# Reading Substitutions Against a DUF7662 Domain-Containing Protein

The target, a DUF7662 domain-containing protein from Alphaproteobacteria: MSKYDPLRRFLRRRGTKDVLLTFNEIERIIGGFLPKAAEAPGWWSNTQSPERNRIQSAAWLDAGYHAEPCKERERIRFRQNIDPK

The starting binder, a nanobody, numbered sequentially along the chain: QVQLVESGGGSVQAGGSLRLSCAASGSGFSVTIMGWYRQAPGKQRELVAAIARNGDTKYADFVKGRFTISRDNAKNTVYLQMNSLKPEDTAVYYCKALVIDIANREVFYDYWGQGTQVTVSS

The two are predicted to dock like this:
């Protein structure tokens, strides 16, 4: 069970193609705080590798989303199904 | 359905200490994040400190090292130990709790306390 499981559940239940969340909204969903590292766009990478256990990306990927950091600070766009819907 | 009761405010000389408490009461909820905000006259309300159920904390830059937030999950109570107080810490301090409805875990509510005055004299 991951700190980010509530985000996975939220996105899965939402079911819409495009979900825009601020860091504050994400923190409310997970019931905890994003690390300082989340300020870097790379923290939101959709790539998993054996060398890095990215528990945060497992949450949105398992929910069927890709994360896209917005140009605005502290805002993330989650896009459902990167393939044709 | 959730009430926040703050205590521990008051007047103190610069360099002194105060300990604020805030208890969340009610039923049908689970408290996730609790914290303290403050508002001085003519200023916007600002975060002081917050703490999650797992004990992770977040502090505003201006209070780093002087204030310590803690919580008792069994009592749904958050504490703010304020040391080395300065006149610029004078403000109304508000408790905030983020709660999740136990029956519907997608529903979140913010609750605010009534505020407690902290006055620091030079």
């Amino acid at each position: 069970m991951s700190k980010y499981d509530p985000l996975r559940r939220f996105l899965r239940r939402r079911g819409t193609k495009d979900v825009l969340l601020t860091f504050n909204e994400i923190e409310r969903i997970i019931g905890g705080f994003l690390p300082k590292a989340a300020e870097a766009p790379g923290w939101w990478s959709n790539t998993q590798s054996p060398e890095r256990n990215r528990i945060q990306s497992a949450a949105w990927l398992d929910a069927g989303y890709h994360a896209e950091p917005c140009k605005e600070r502290e805002r993330i766009r989650f896009r459902q199904n990167i393939d044709p819907k | 359905q959730v009430q926040l009761v703050e205590s521990g405010g008051g007047s103190v000389q610069a360099g002194g200490s105060l300990r604020l408490s805030c208890a969340a009461s009610g039923s049908g909820f689970s408290v996730t994040i609790m914290g303290w905000y403050r508002q001085a006259p003519g200023k916007q309300r600002e975060l002081v400190a917050a703490i999650a159920r797992n004990g992770d904390t977040k502090y505003a830059d201006f209070v780093k090292g002087r204030f310590t937030i803690s919580r008792d999950n069994a009592k749904n109570t958050v504490y703010l130990q304020m040391n080395s107080l300065k006149p610029e810490d004078t403000a109304v301090y508000y408790c905030k709790a983020l709660v999740i409805d136990i029956a519907n875990r997608e529903v979140f509510y913010d609750y605010w306390g009534q505020g407690t005055q902290v006055t620091v004299s030079s």

Every structure here is a computed model of target and binder together, and every binding outcome is a prediction drawn from such models, not a measurement.

## 1. V99T

Does V99T, a substitution in CDR3 of the starting nanobody, affect how the binder is predicted to bind the target? It seems to: predicted binding improves, and the mutant becomes the current lead. V99 has no steady contact with the target, and T99 only grazes the target's R28. The larger change is that the whole pose shifts. The binder's T32 now packs against R28 and its side chain hydrogen-bonds to R28's backbone, while I33 trades the target's G31 and G32 for E27. Perhaps a small polar side chain suits the neighborhood of a charged arginine better than a greasy one of similar size.

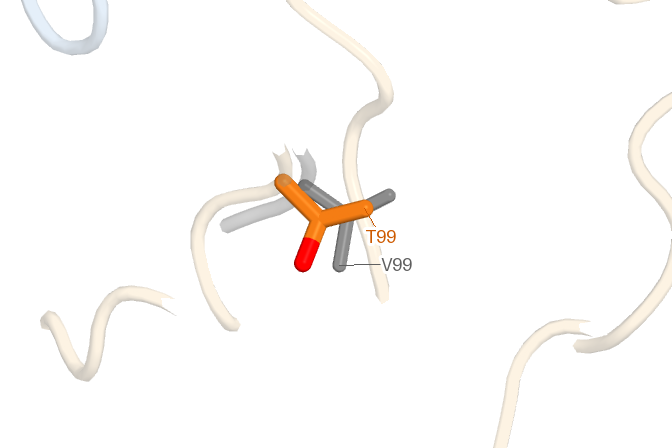
Close-up of V99T, old side chain gray and new one orange, with the old binder laid onto the new pose; target residues would be blue, but none is close enough to be drawn. These views use one predicted model apiece and draw its polar contacts as dashes; the text goes by what most predictions agree on, which may be fewer bonds.

## 2. Y109E and D110W

Is predicted binding preserved when Y109E and D110W enter the end of CDR3 together? No, it is sharply reduced, and the current lead stays. In the lead, Y109 gives a backbone hydrogen bond to the target's R28, and D110 forms a salt bridge with the same arginine. The mutant settles into no reliable modeled pose, so its own contacts can't be read. One inference is that bulky tryptophan fits poorly where a small aspartate sat, but the pair can't be separated here.

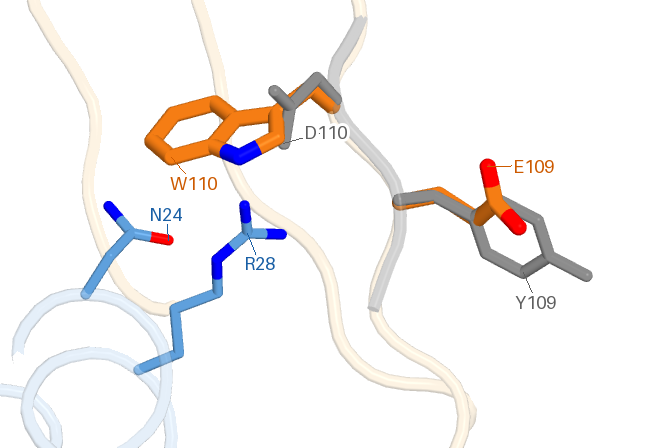
Close-up of Y109E and D110W, the mutant laid onto the earlier design's pose, with target residues N24 and R28.

## 3. L98G, D101G and E106D

With L98G, D101G and E106D, all in CDR3, does the binder become less sticky toward the target? No, it is predicted to become stickier, and all three substitutions carry forward. L98 packs against the target's R28, whereas G98 merely brushes it. Position 101 has no steady contact before or after. E106 packs on the target's F10 and pairs with R14; D106 keeps only the salt bridge. Elsewhere, T99 gains a backbone hydrogen bond to R28, and the binder's R105 packs on F10. Aspartate keeps the negative charge that suits R14, a likely reason the change at 106 is tolerated, but the gain belongs to the trio.

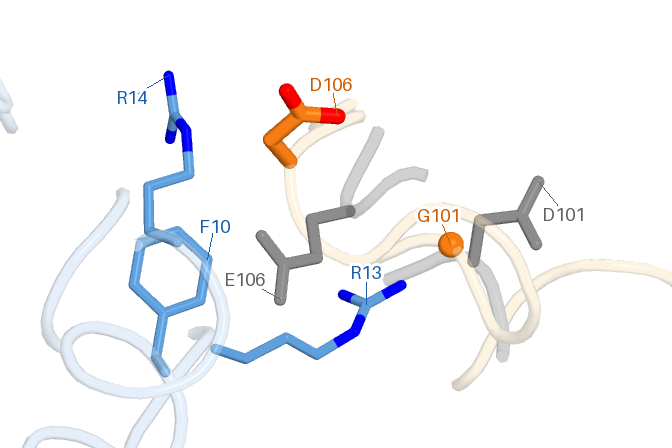
Close-up of E106D and D101G, with target residues F10, R13 and R14.

## 4. A50T, I51F and F108Y

Does the mutant with A50T and I51F in CDR2, plus F108Y in CDR3, show enhanced affinity over the current lead? No, its predicted affinity is far lower, and the lead stands. Position 50 packs on the target's F33 either way, and position 51 just touches F33 either way. F108 packs on the target's E25, R28 and I29; Y108 keeps the first two, gains F10 and loses I29. T32 also lets go of R28, and R105 of F10. Tyrosine's hydroxyl may be less at home beside greasy I29, though three substitutions share this loss.

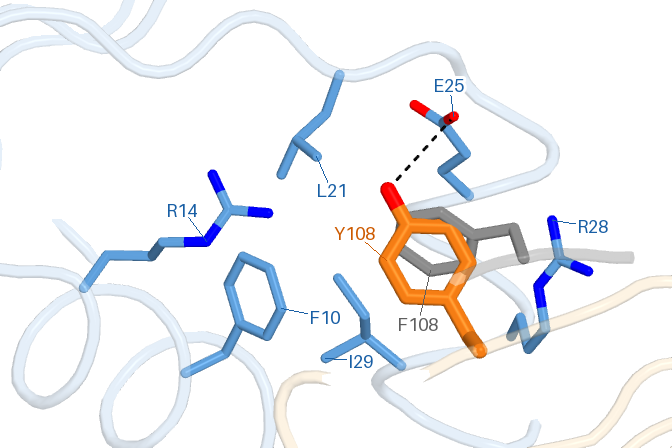
Close-up of F108Y, with target residues F10, R14, L21, E25, R28 and I29.

## 5. T99I, I100P and D106K

How would you classify the effect of T99I, I100P and D106K, all in CDR3, on interface affinity: enhancing, neutral or detrimental? Detrimental, by prediction, so none is kept. T99's backbone hydrogen bond to the target's R28 gives way to a light touch from I99. I100 packs on I29, but P100 only skims I29 and R28. D106 loses its salt bridge with R14; K106 instead packs on L21, with its side chain hydrogen-bonded to L20's backbone. A50 also leaves F33, and R105 leaves F10, while T32 gains G31. A positive lysine probably suits a patch holding R13 and R14 poorly, but the trio shares the blame.

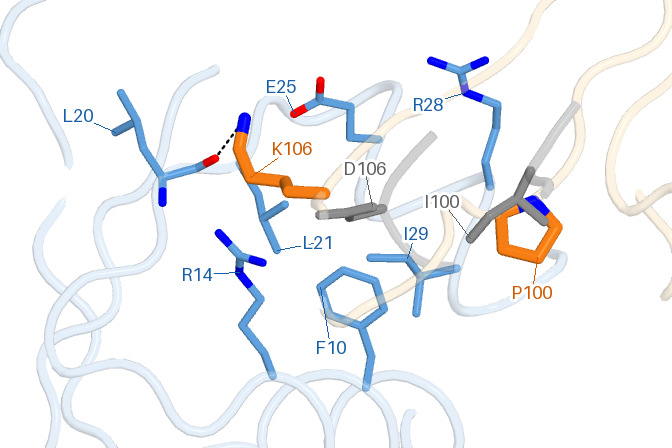
Close-up of D106K and I100P, with target residues F10, R14, L20, L21, E25, R28 and I29.

## 6. I100Q and N104Q

Does the mutant with I100Q and N104Q, again in CDR3, retain less affinity for the target than the current lead? No, it is predicted to hold more, and it becomes the new lead. Yet look at the contacts: I100 and Q100 both pack on the target's I29, and position 104 has no steady contact before or after. Nothing in this list explains the gain, nor does it tell us which substitution matters.

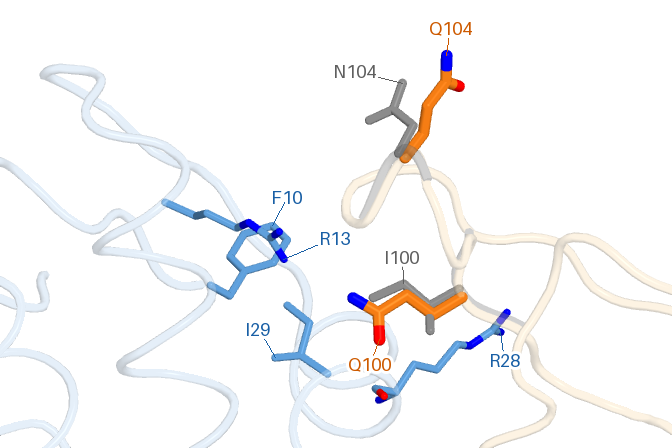
Close-up of I100Q and N104Q, with target residues F10, R13, R28 and I29.

## 7. Q100E

Now a single substitution at that same CDR3 position: does Q100E affect how the binder binds the target? It seems to: predicted binding weakens, and Q100 stays. Q100 packs on the target's I29, and E100 has no steady contact. Around it, T32 swaps packing on R28 for a hydrogen bond to it, R53 packs on G31, and R105 moves from F10 to R13. K96 no longer sits near the like-charged R28, yet that doesn't rescue the mutant. The likely reason is that a full negative charge is less comfortable than a neutral amide beside greasy I29.

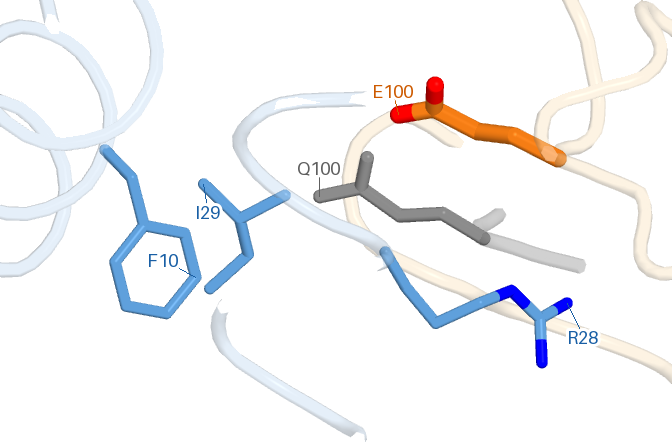
Close-up of Q100E, with target residues F10, R28 and I29.

## 8. T32I and R53L

Is predicted binding preserved with T32I in CDR1 and R53L in CDR2? Yes, essentially preserved, though with no gain the current lead stays as it is. T32's side chain hydrogen-bonds to the backbone of the target's R28 and packs on that residue; I32 gives up the hydrogen bond but packs on both R28 and G31. Position 53 only skirts G31 in either form. Q100 loses its packing on I29, and K96 moves away from R28. Perhaps isoleucine's extra greasy contact offsets the lost hydrogen bond.

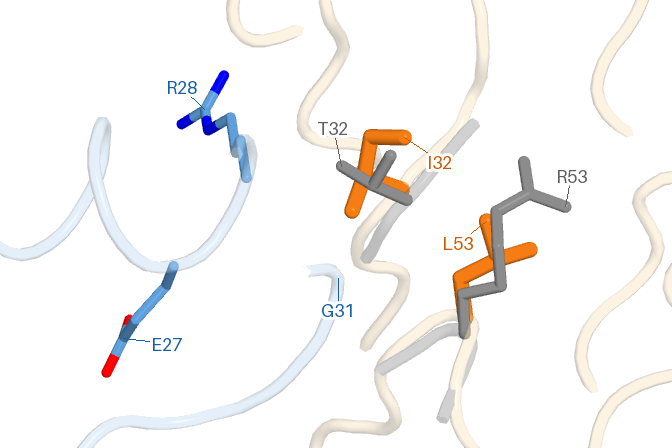
Close-up of T32I and R53L, with target residues E27, R28 and G31.

## 9. T99W and F108Y

With T99W and F108Y, both in CDR3, does the binder become less sticky toward the target? Yes, far less sticky by prediction, and neither substitution is adopted. In the lead, T99 lightly touches the target's R28, while F108 packs on E25, R28 and I29. The mutant has no dependable modeled pose, so we can't say what replaces those contacts. Tryptophan is much larger than threonine, and crowding is a reasonable guess. F108Y is back in poor company, still not tested alone.

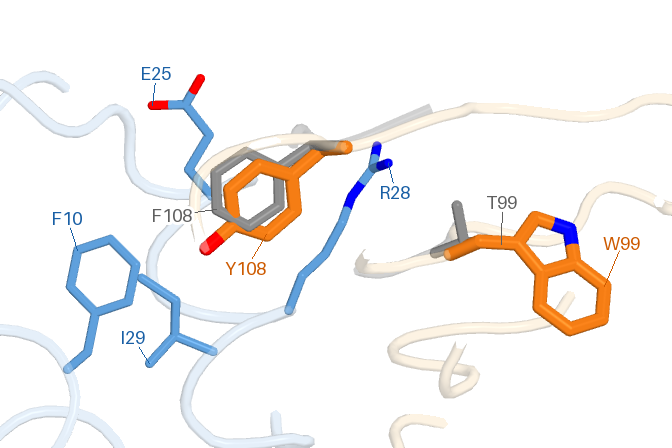
Close-up of F108Y and T99W, the mutant laid onto the earlier design's pose, with target residues F10, E25, R28 and I29.

## 10. A50R, D56L and G98A

Does the mutant with A50R and D56L in CDR2 and G98A in CDR3 show enhanced affinity over the current lead? No, its predicted affinity is greatly diminished, and the lead remains. R50 actually gains a salt bridge with the target's E27 and keeps A50's packing on F33. A98 packs on R28, which G98 only grazes. But D56 has a salt bridge with K3, a hydrogen bond to F33's backbone and packing on G32 and F33; L56 keeps only F33. N54 also loses its hold on G31. Uncharged leucine can't pair with K3, which may contribute to the collapse.

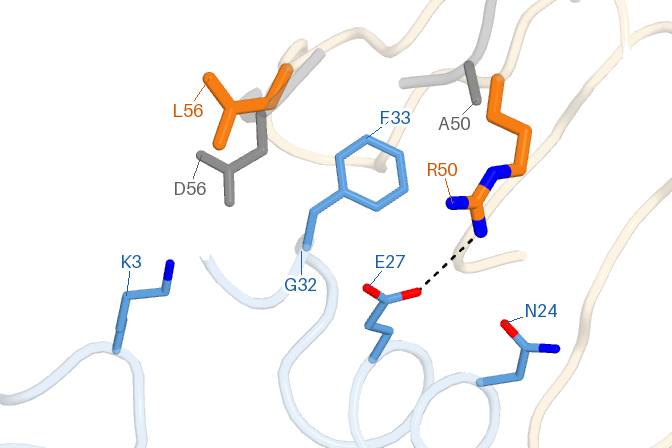
Close-up of D56L and A50R, with target residues K3, N24, E27, G32 and F33.

## 11. D56E and G98T

What if position 56 keeps its charge? Classify D56E in CDR2, joined by G98T in CDR3: enhancing, neutral or detrimental? Strongly detrimental, by prediction, and the lead is unchanged. E56 keeps the salt bridge with the target's K3, the hydrogen bond to F33's backbone and the packing on F33, losing only G32. Position 98 brushes R28 before and after. Elsewhere, T32 and I33 both lose R28, and I33 swaps E27 for G31, while D106 pairs with R13. Glutamate's extra length may disturb a close fit, but these contacts don't fully explain so large a drop.

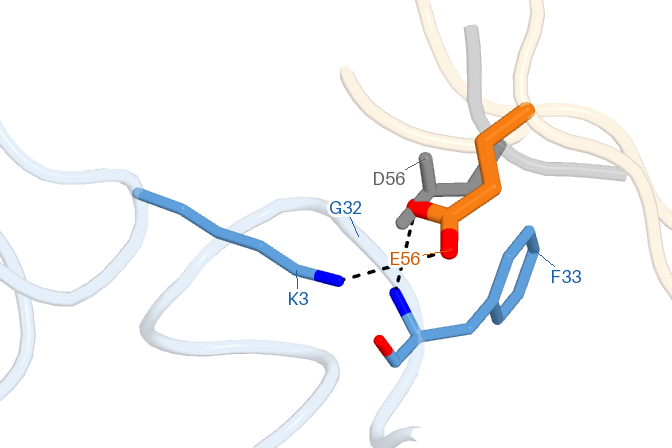
Close-up of D56E, with target residues K3, G32 and F33.

## 12. A52F and T99Q

Does the mutant with A52F in CDR2 and T99Q in CDR3 retain less affinity for the target than the current lead? Yes, much less by prediction, so it is set aside. This may surprise you, because A52 packs on the target's G32 and F33, while F52 reaches those plus E27, R28 and G31. Q99 even makes a backbone hydrogen bond to R28. Meanwhile N54 loses both its backbone bond to G31 and its packing there, and I33 leaves E27. Phenylalanine's bulk may push neighbors out of place, though the two substitutions aren't separated.

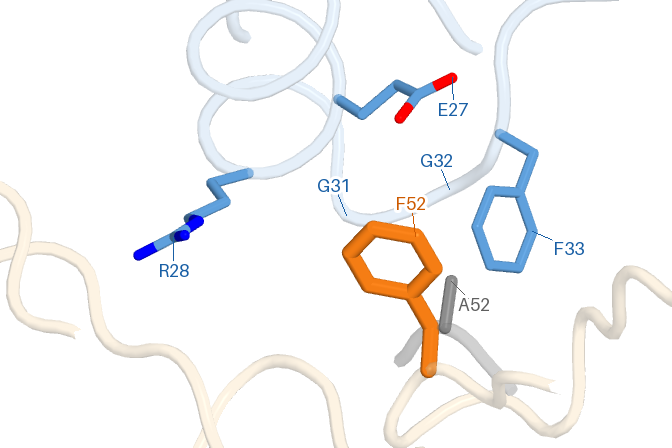
Close-up of A52F, with target residues E27, R28, G31, G32 and F33.

## 13. R105P and Y109P

Do R105P and Y109P, late in CDR3, affect how the binder binds the target? They seem to: predicted binding improves, and the pair joins the current lead. R105 packs on the target's F10 but sits near the like-charged R13; P105 packs on both. Position 109 keeps its backbone hydrogen bond to R28 throughout. F108 gains packing on F10 and a backbone hydrogen bond to R28. Removing a positive charge beside R13 probably helps, but the two prolines arrive together.

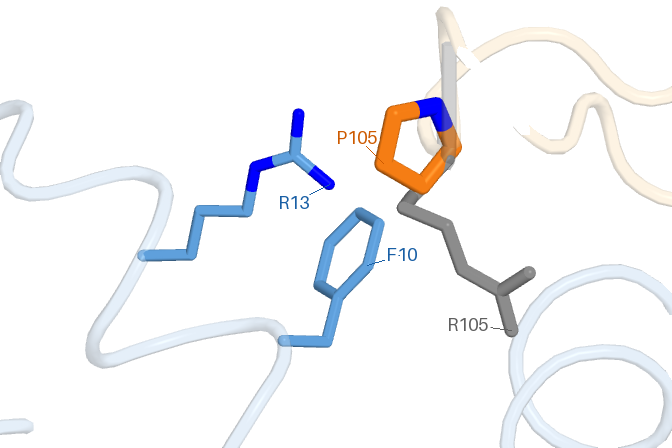
Close-up of R105P, with target residues F10 and R13.

## 14. T57K

Is predicted binding preserved with T57K in CDR2? Yes, essentially preserved, and the current lead keeps T57. Both side chains merely touch the target's F33. With so slight a contact, there is probably little to win or lose.

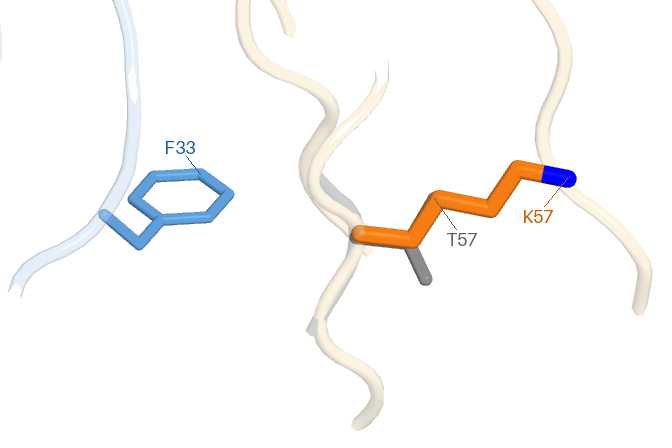
Close-up of T57K, with target residue F33.

## 15. R53L and N54V

With R53L and N54V, neighbors in CDR2, does the binder become less sticky toward the target? No, it is predicted to be equally sticky, and the lead doesn't change. R53 only grazes the target's G31, whereas L53 packs there and adds a backbone-to-backbone hydrogen bond. Position 54 keeps both its packing on G31 and its own backbone-to-backbone bond. Since that bond doesn't use the side chain, asparagine may be replaceable here.

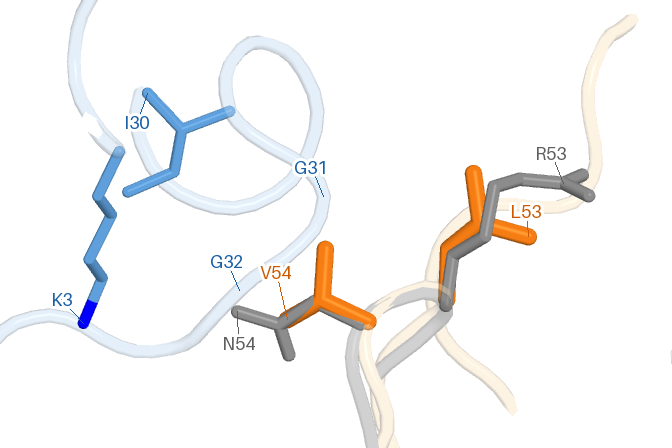
Close-up of N54V and R53L, with target residues K3, I30, G31 and G32.

## 16. D110N

Does D110N, at the end of CDR3, show enhanced affinity over the current lead? No, the prediction is comparable, and D110 stays. D110 forms a salt bridge with the target's R28; N110 replaces it with a hydrogen bond. Asparagine is close to aspartate in size and still polar, which may be enough at this spot.

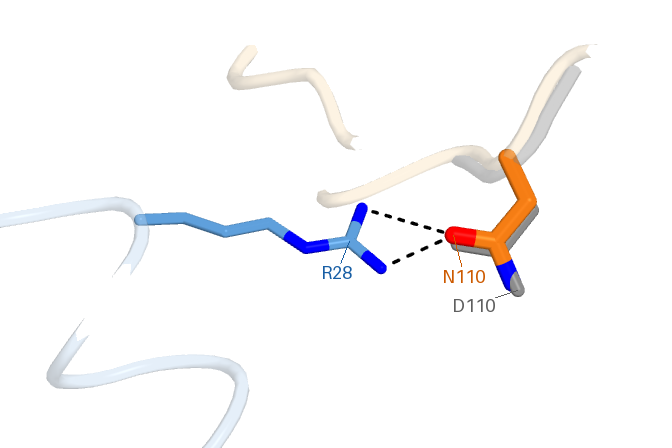
Close-up of D110N, with target residue R28.

## 17. A50P and I51V

How would you classify A50P and I51V, side by side in CDR2: enhancing, neutral or detrimental? Neutral, by prediction, and the lead is retained. A50 only touches the target's F33, while P50 packs on it; position 51 grazes F33 in both forms. All four side chains are greasy and modest in size, so a small effect is unsurprising.

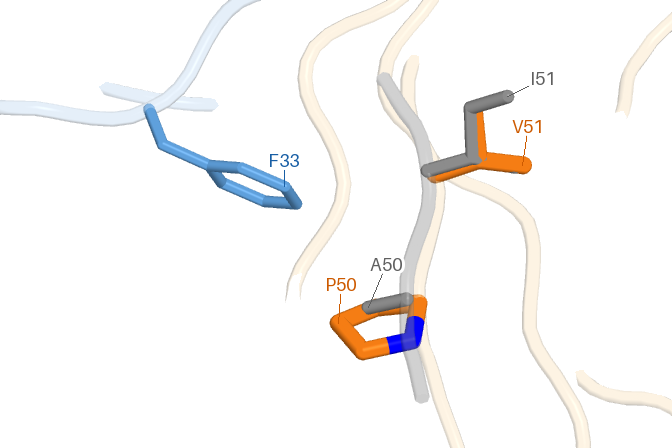
Close-up of A50P and I51V, with target residue F33.

## The design that stands

The best design is the mutant from R105P and Y109P, carrying every substitution kept before it. All its changes lie in CDR3, and it is predicted to bind far better than the start.

The final binder: QVQLVESGGGSVQAGGSLRLSCAASGSGFSVTIMGWYRQAPGKQRELVAAIARNGDTKYADFVKGRFTISRDNAKNTVYLQMNSLKPEDTAVYYCKAGTQGIAQPDVFPDYWGQGTQVTVSS

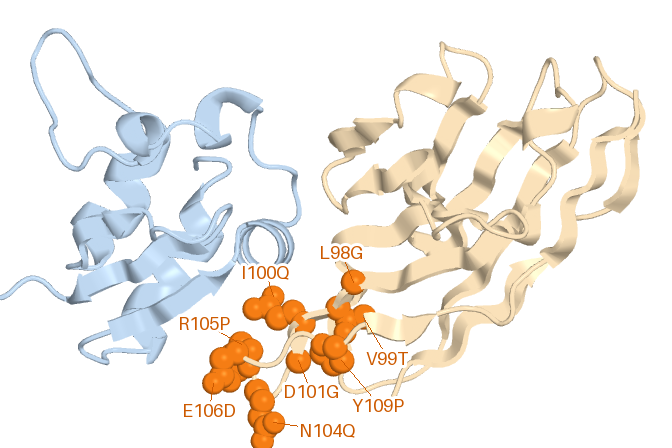
The whole final complex, target pale blue and binder pale orange, with the side chains that differ from the start shown as orange spheres.

## What this target wants from a binder

The predictions favor a CDR3 that gathers around the target's R28, with F10 and I29 alongside. At 108, keep phenylalanine: both mutants with tyrosine fare far worse, though never with tyrosine alone. At 99, small, polar threonine is the best choice seen; isoleucine, tryptophan and glutamine all appear in losing combinations. At 100, a neutral glutamine suits I29, and glutamate on its own weakens predicted binding. At 106, favor a negative charge near the arginines R13 and R14, and be wary of lysine. At 105, proline looks better than another positive charge, with the caveat that it came with Y109P. At 110, aspartate and asparagine serve about equally, while tryptophan sits in a failed pair.

CDR1 and CDR2 cover G31, G32, F33 and K3. Aspartate at 56 is the safest choice, since leucine and even glutamate appear in mutants that do much worse. Keep 52 small, because phenylalanine there adds contacts but belongs to a losing pair. Positions 32, 53, 54 and 57 tolerate the changes tried, and 50 accepts proline alongside I51V.

Above all, avoid bulk in tight places and positive charge beside the target's arginines, and don't judge a mutant by its number of contacts: some gain several and are still predicted to bind worse.